# Designing a minibinder for an actinomycete carrier protein

The binder covers a largely helical surface of the target, a carrier domain-containing protein from Actinomycetes. Methionine, leucine and aromatic side chains lie there among small hydroxyl-bearing residues and a few charges.

Target sequence: MSSETGTPAVDGAETATEKTVAEVWVEVLKKDTFSTSDDFFAVGGNSMLATLATYKLREKFDKELPLMMVFENPTVTELAKAIDEFVAGDE

Starting binder, 64 residues: LSEKELRKIRKSLPIARAMYIDLTSELREMKKNGDDDEETKQILIREIKYLKGLIEELERELAQ

Predicted structure:
Amino acid sequence: MSSETGTPAVDGAETATEKTVAEVWVEVLKKDTFSTSDDFFAVGGNSMLATLATYKLREKFDKELPLMMVFENPTVTELAKAIDEFVAGDE
Amino acid sequence: LSEKELRKIRKSLPIARAMYIDLTSELREMKKNGDDDEETKQILIREIKYLKGLIEELERELAQ
């Protein structure tokens, strides 16, 4: 059961992938004060946090998501779309 | 290489360099502080090695 009541409020998270990305970002940033259009690095992210986020996302999706994906797609919306395309293209 | 690919490499190279510097600094700091999060240290070691290889490859491609 998802614990979304009282959990991180990521404005505009519409898909399961976006919710998962947002949850990972909350875990690595240790805050939930961002929207799906905010840049990871503008809200306190850095290279180490992006690396840790990538490894958490690899576990969540069971895919070898490239490290540079977060840097090329630095918002929840962009990253979720890139992940969905990566997972879909892998088949 | 196409012009599109060259522009992508020129965008990626400074990012990879900055990440390499940041991750090596973080790993050094973890070791200095006696941090026992071995999993995170191994993640950093793996990605630092990957970034070094990527930087060298991209530099080689731009030099041609």

All structures and changes in binding described here are computed, not measured. Each step mutates the binder, starting from the best design so far, and mutations carry forward only where stated.

## Step 1: D22N+L23V+I43V

Binder Asp22 and Leu23, in helix 1, touch target Ser47, the aspartate through a hydrogen bond. Ile43, in helix 2, meets target Tyr55. Would D22N+L23V+I43V disrupt binding?

Result: Yes, predicted binding is severely disrupted, and no reliable pose emerges. Even conservative changes may together loosen the fit.

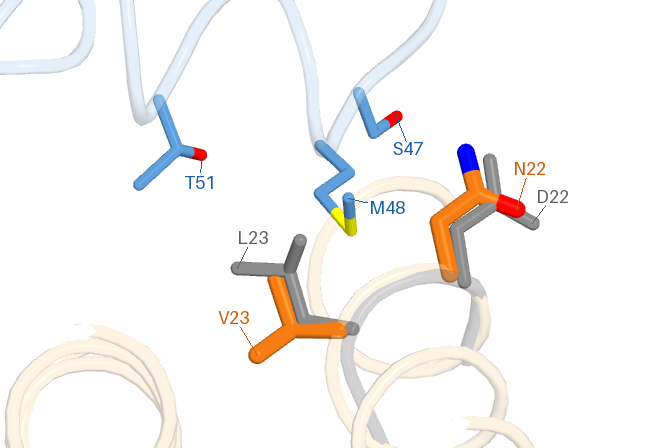
L23V and D22N, overlaid on the earlier pose near target Ser47, Met48 and Thr51, with old side chains gray, new ones orange and target residues blue. Each close-up shows one of several predicted models, with close polar atoms joined by dashes; the text counts only contacts that most of the models share.

## Step 2: D22G+E26R+L44F

Binder Asp22 hydrogen-bonds to target Ser47, while Glu26 and Leu44 rest against target Met48. Would binding be better or worse after D22G+E26R+L44F?

Result: Far worse, by prediction. The binder cannot be placed with confidence. Glycine removes the hydrogen-bonding side chain and may destabilize helix 1, though its share is unknown.

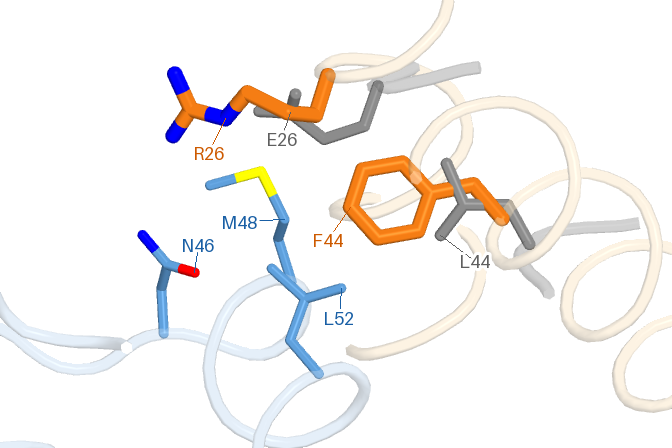
L44F and E26R beside target Asn46, Met48 and Leu52.

## Step 3: L23F+I43A+E47Y

Binder Leu23 touches target Ser47, and Ile43 target Tyr55. Binder Glu47 contacts target Thr51 and Leu67 and forms a salt bridge with Arg58. Does L23F+I43A+E47Y outperform the starting design?

Result: No, it is predicted to underperform greatly. Its position is uncertain, so contacts cannot explain the loss.

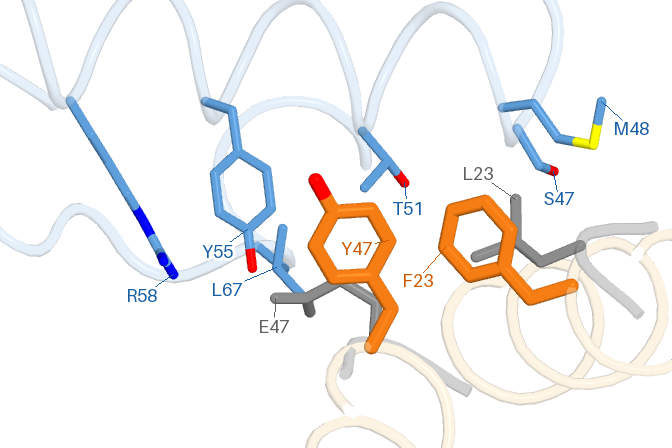
E47Y and L23F with target residues including Ser47, Arg58 and Leu67.

## Step 4: M19S+E47Y+E57Q

Binder Met19 lies against target Leu67 and Phe71, Glu47 pairs with target Arg58, and Glu57 has no lasting contact. Would M19S+E47Y+E57Q disrupt binding?

Result: Yes, modelled binding drops sharply, leaving no dependable pose. Serine may be too small and polar for this hydrophobic patch, but the other mutations could also matter.

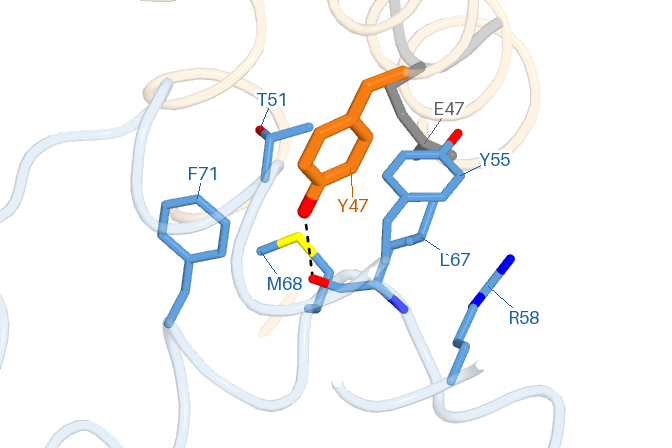
E47Y amid target residues including Tyr55, Arg58 and Leu67.

## Step 5: I43F+L44Y+E47N

Along binder helix 2, Ile43 meets target Tyr55, Leu44 meets target Met48, and Glu47 pairs with target Arg58. Would binding be better or worse after I43F+L44Y+E47N?

Result: Much worse, as computed, with no settled pose. Adjacent new rings might crowd the interface just as the salt bridge is removed.

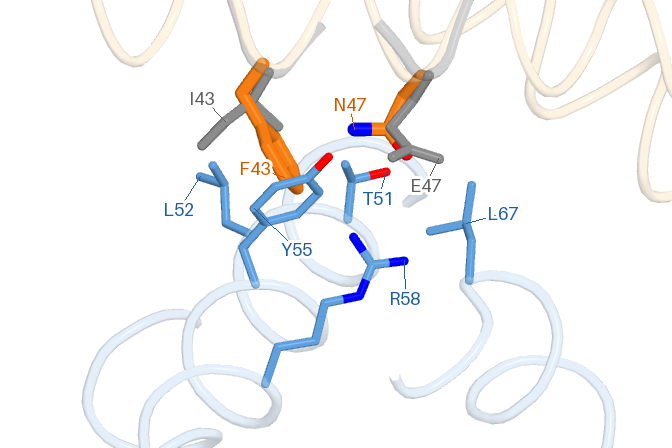
E47N and I43F, overlaid on the earlier pose near target Tyr55, Arg58 and Leu67.

## Step 6: M19V

Binder Met19 reaches from helix 1 to target Leu67 and Phe71. Is it correct to say that M19V outperforms the starting design?

Result: Correct; predicted binding is far better, and M19V carries forward. Val19 touches target Phe71 but not Leu67. A compact, less flexible hydrophobic side chain probably lets the helix seat more easily.

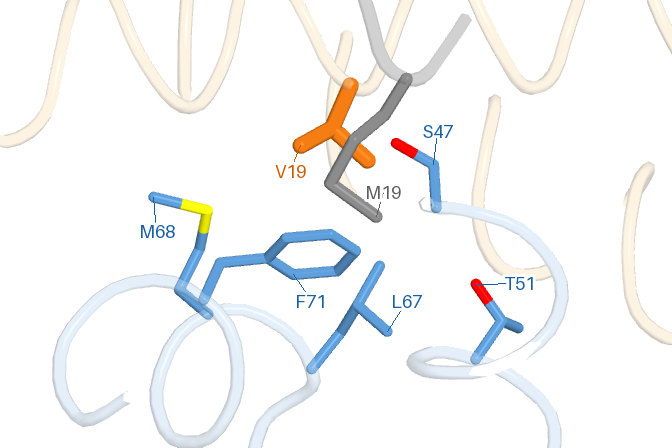
M19V with target residues including Leu67 and Phe71.

## Step 7: S12K+R28S+Y50L

Binder Ser12 hydrogen-bonds to target Glu72, Tyr50 touches target Leu67, and Arg28 has no regular partner on the target. Would S12K+R28S+Y50L disrupt binding?

Result: No, it enhances predicted binding, and all three mutations are kept. Lys12 lies against target Met68 and forms a salt bridge with Glu72, a plausible but unisolated source of the gain. Binder Ser28 and Leu50 make no stable contact. Elsewhere, binder Arg46 gains a hydrogen bond to target Tyr55, while binder Leu54 leaves target Met68.

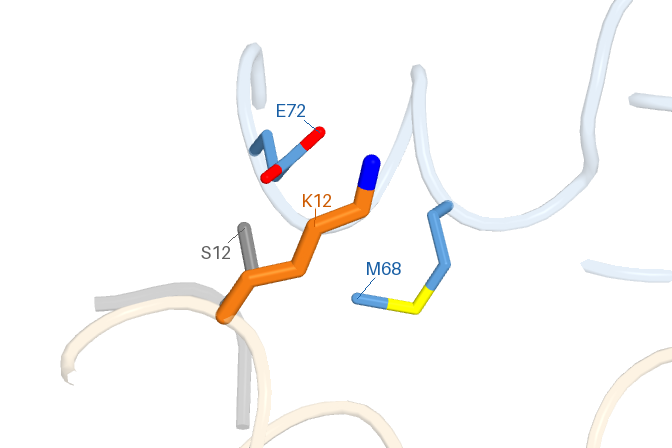
S12K beside target Met68 and Glu72.

## Step 8: L23T+E26W+L44H

Binder Leu23 touches target Ser47, while Glu26 and Leu44 contact target Met48. Would binding be better or worse after L23T+E26W+L44H?

Result: Worse, according to the prediction. Trp26 reaches target Asn46 and Met48 and hydrogen-bonds to Ser47, and His44 meets target Met48 and Thr51, but Thr23 only grazes the surface. Binder Thr40 leaves target Met48, and binder Arg46 and Glu47 lose hydrogen bonds to target Tyr55. Replacing leucines with polar residues may cost more than tryptophan adds.

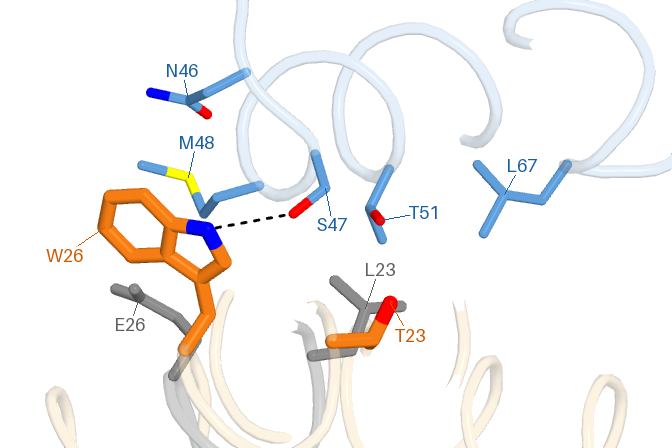
E26W and L23T near target Asn46, Ser47, Met48 and Thr51.

## Step 9: L44F

Binder Leu44 sits against target Met48. Does L44F outperform the best design so far?

Result: No, it is predicted to underperform. Phe44 touches target Met48 and Thr51, but binder Thr40 loses target Met48 and binder Arg46 loses its hydrogen bond to target Tyr55. The larger ring seems to gain contact at its neighbours' expense.

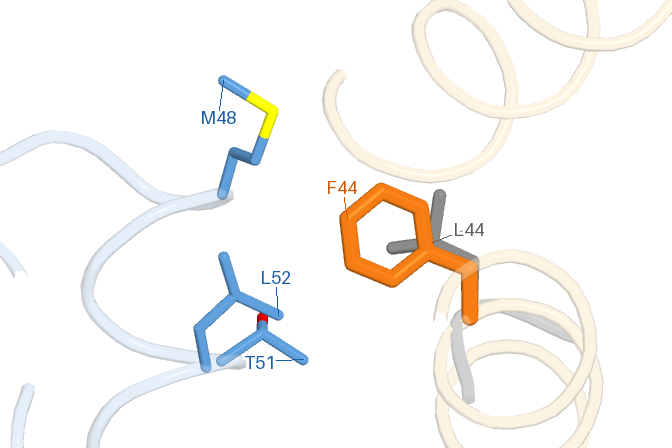
L44F beside target Met48, Thr51 and Leu52.

## Step 10: E26W+T40M+E47I

Binder Glu26 and Thr40 touch target Met48. Binder Glu47 now contacts target Leu67, hydrogen-bonds to Tyr55 and pairs with Arg58. Would E26W+T40M+E47I disrupt binding?

Result: Yes, the predicted loss is large, and no pose is trustworthy. Isoleucine cannot replace glutamate's polar bonds, and extra bulk around target Met48 may compound the problem.

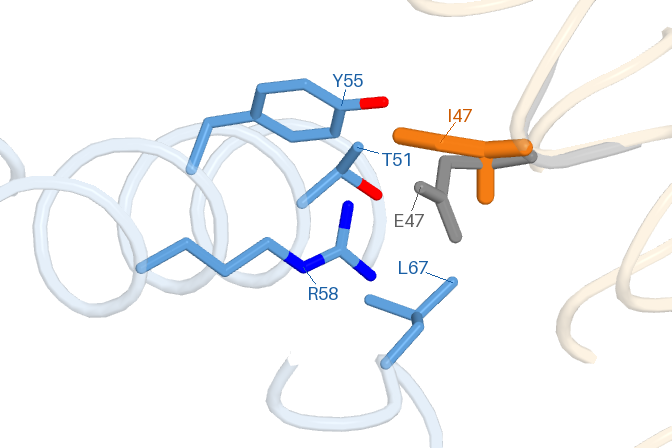
E47I, overlaid on the earlier pose near target Thr51, Tyr55, Arg58 and Leu67.

## Step 11: K8A

Binder Lys8, in helix 1, has no persistent target contact. Would binding be better or worse after K8A?

Result: Neither; it is expected to be similar, and K8A is not kept. Ala8 also stays clear of the target, which probably explains the tolerance.

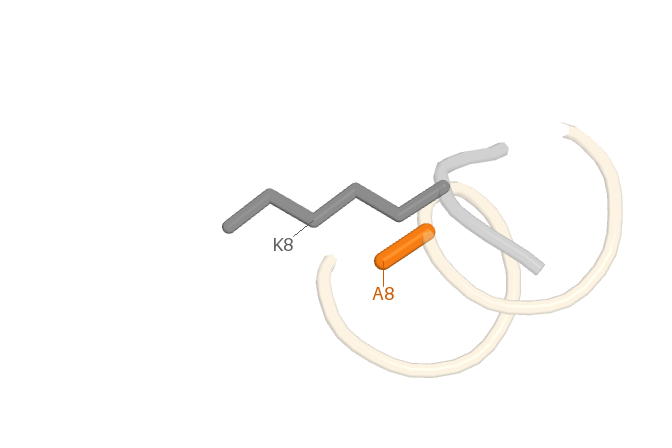
K8A, with no target residue close enough to draw.

## Step 12: I15F+D22S+E47D

Binder Ile15 touches target Met68 and Phe71, Asp22 bonds to target Ser47, and Glu47 engages target Tyr55, Arg58 and Leu67. Is it correct that I15F+D22S+E47D outperforms the best design so far?

Result: Incorrect; modelled binding is weaker. Phe15 additionally reaches target Phe41, Ser47 and Ala50, and binder Asp47 keeps glutamate's partners. However, Ser22 loses the bond to target Ser47 and merely brushes Met48, while binder Arg46 loses its bond to target Tyr55. These losses may outweigh the broader packing.

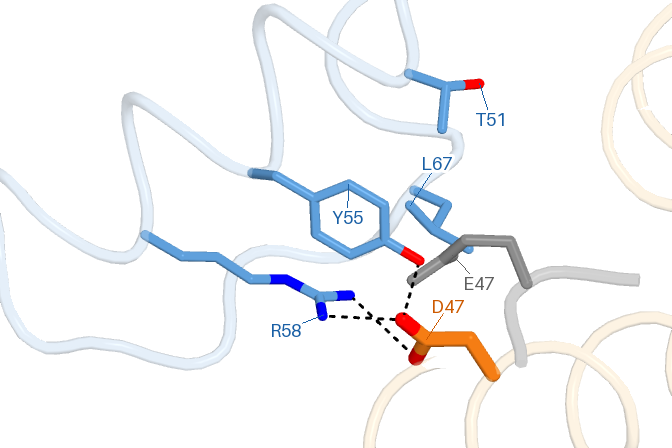
E47D among target Thr51, Tyr55, Arg58 and Leu67.

## Step 13: K12F+I15T+I43T

Binder Lys12 pairs with target Glu72, Ile15 covers target Met68 and Phe71, and Ile43 meets target Tyr55. Would K12F+I15T+I43T disrupt binding?

Result: Yes, predicted binding suffers heavily, and the pose is unresolved. Removing a salt bridge while making hydrophobic positions more polar plausibly weakens the grip of both helices.

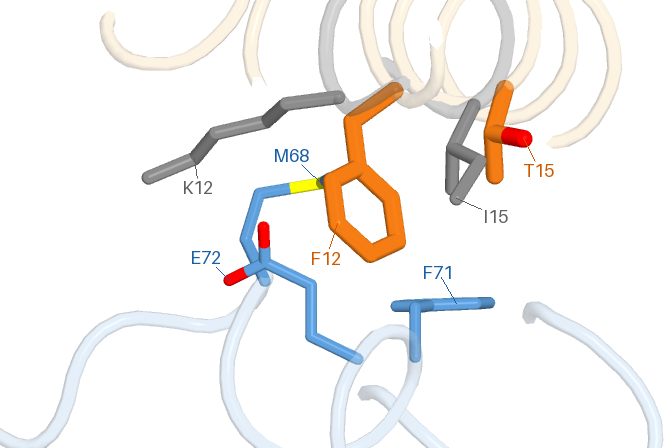
K12F and I15T, overlaid on the earlier pose near target Met68, Phe71 and Glu72.

## Step 14: I43L

Binder Ile43 leans on target Tyr55. Would binding be better or worse after I43L?

Result: Neither; the prediction is about the same, so isoleucine stays. Leu43 still touches target Tyr55, suggesting that either similarly sized hydrophobic shape serves.

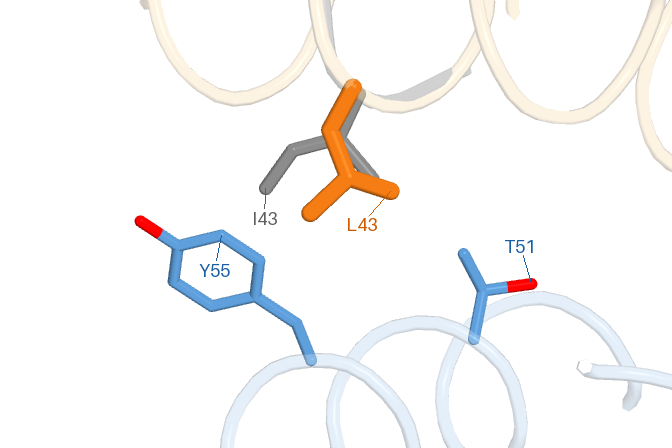
I43L beside target Thr51 and Tyr55.

## Step 15: K12R+E47F+L51Y

Binder Lys12 pairs with target Glu72, Glu47 bonds to target Tyr55 and Arg58, and Leu51 touches target Leu67 and Met68. Does K12R+E47F+L51Y outperform the best design so far?

Result: Yes, it is predicted to bind better, and all three mutations carry forward. Arg12 preserves the salt bridge to target Glu72. Phe47 gives up glutamate's polar bonds but lies across target Thr51, Thr54, Tyr55 and Leu67. Tyr51 touches target Leu67 and hydrogen-bonds to its backbone.

Elsewhere in the binder, Val19 gains target Ser47, Leu23 shifts from target Ser47 to Met48 and Thr51, and Ala16 and Thr40 lose contacts. Aromatic packing and the backbone bond may repay the lost polar interactions, though no single mutation can be credited.

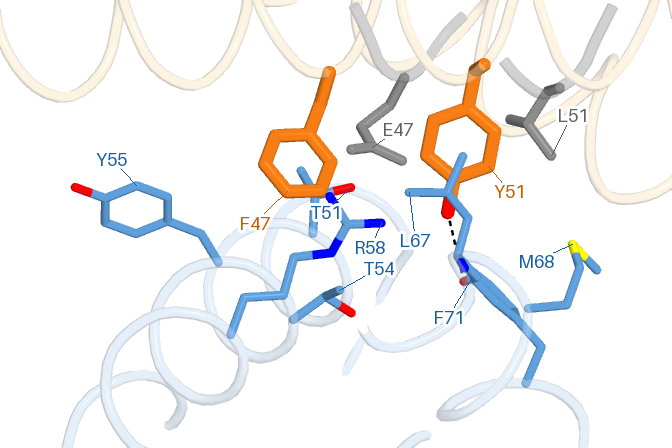
E47F and L51Y with target residues including Thr51, Thr54, Tyr55 and Leu67.

## Step 16: Y20H+E29A+K41M

Binder Tyr20 and Glu29, in helix 1, and Lys41, in helix 2, have no sustained target contacts. Would Y20H+E29A+K41M disrupt binding?

Result: No, predicted binding looks undisturbed, and the mutations are not adopted. The replacements also remain off the interface, although binder Arg12 adds packing against target Glu72.

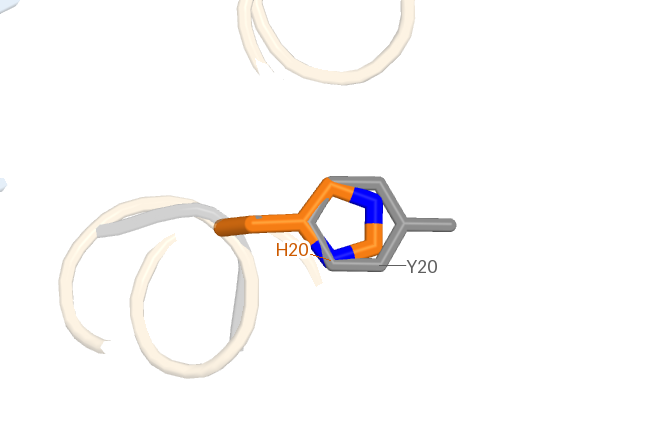
Y20H, with no target residue near enough to show.

## Step 17: R12Y+E39R+L50R

Binder Arg12 contacts target Met68 and Glu72, Glu39 skims target Tyr55, and Leu50 now touches target Leu67. Would binding be better or worse after R12Y+E39R+L50R?

Result: Far worse in the prediction, with no convincing pose. Possible causes include losing the salt bridge to target Glu72 and placing a charge against hydrophobic target Leu67.

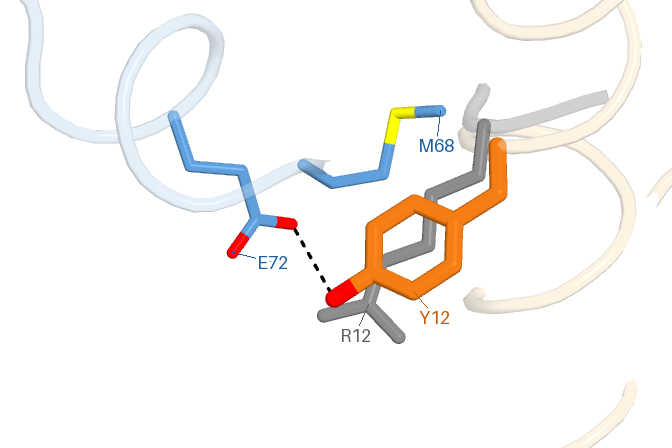
R12Y beside target Met68 and Glu72.

## Step 18: L44K

Binder Leu44 makes a hydrophobic contact with target Met48. Is it correct that L44K outperforms the best design so far?

Result: Incorrect; computed binding is far weaker. Lys44 still touches target Met48, but packing rearranges: binder Val19 and Asp22 no longer pack against target Ser47, binder Leu23 moves from target Thr51 to Ser47, and binder Ala16 and Thr40 regain contacts. Partly burying a charge beside methionine is probably costly.

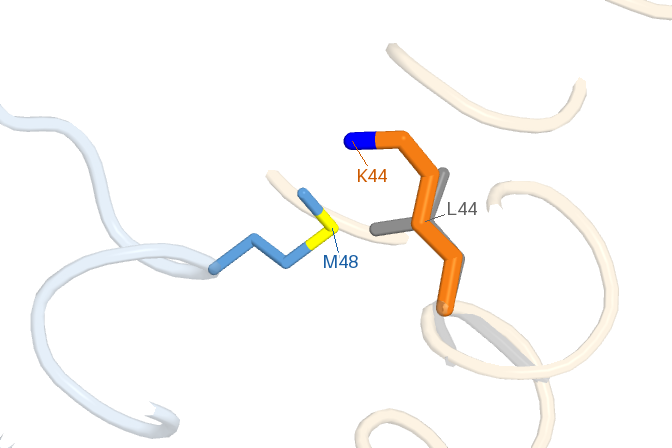
L44K beside target Met48, with the old binder overlaid on the new pose.

## The final design

The overall best design comes from step 15 and is predicted to bind far better than the start. Relative to that start, it carries S12R+M19V+R28S+E47F+Y50L+L51Y.

Final sequence: LSEKELRKIRKRLPIARAVYIDLTSELSEMKKNGDDDEETKQILIRFIKLYKGLIEELERELAQ

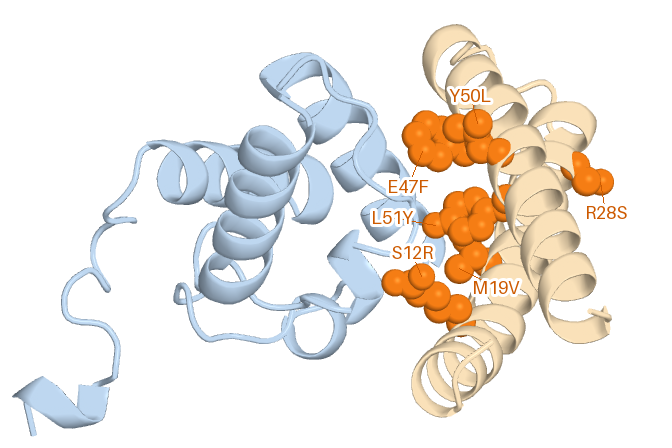
The final complex, with the target pale blue, the binder pale orange and side chains that differ from the start as orange spheres.

## What this target wants from a binder

The predictions favor a closely fitted hydrophobic face on two helices. On binder helix 1, Ile15 and a compact Val19 cover target Phe71, while Leu23 meets target Met48 and Thr51. On helix 2, isoleucine or leucine at 43 suits target Tyr55, and leucine at 44 suits target Met48. Binder Phe47, Leu50, Tyr51 and Leu54 gather around target Leu67.

The favored polar anchors are a positive residue at 12 for target Glu72, Asp22 for target Ser47, and Tyr51 for the backbone of target Leu67. Support for these, as for binder Phe47, comes only from combined mutations.

The predictions argue most directly against methionine at binder position 19 and phenylalanine or lysine at 44. Combinations that remove the charge at 12, replace Asp22 or make hydrophobic positions polar also fare poorly, while changes confined to positions off the interface make little predicted difference.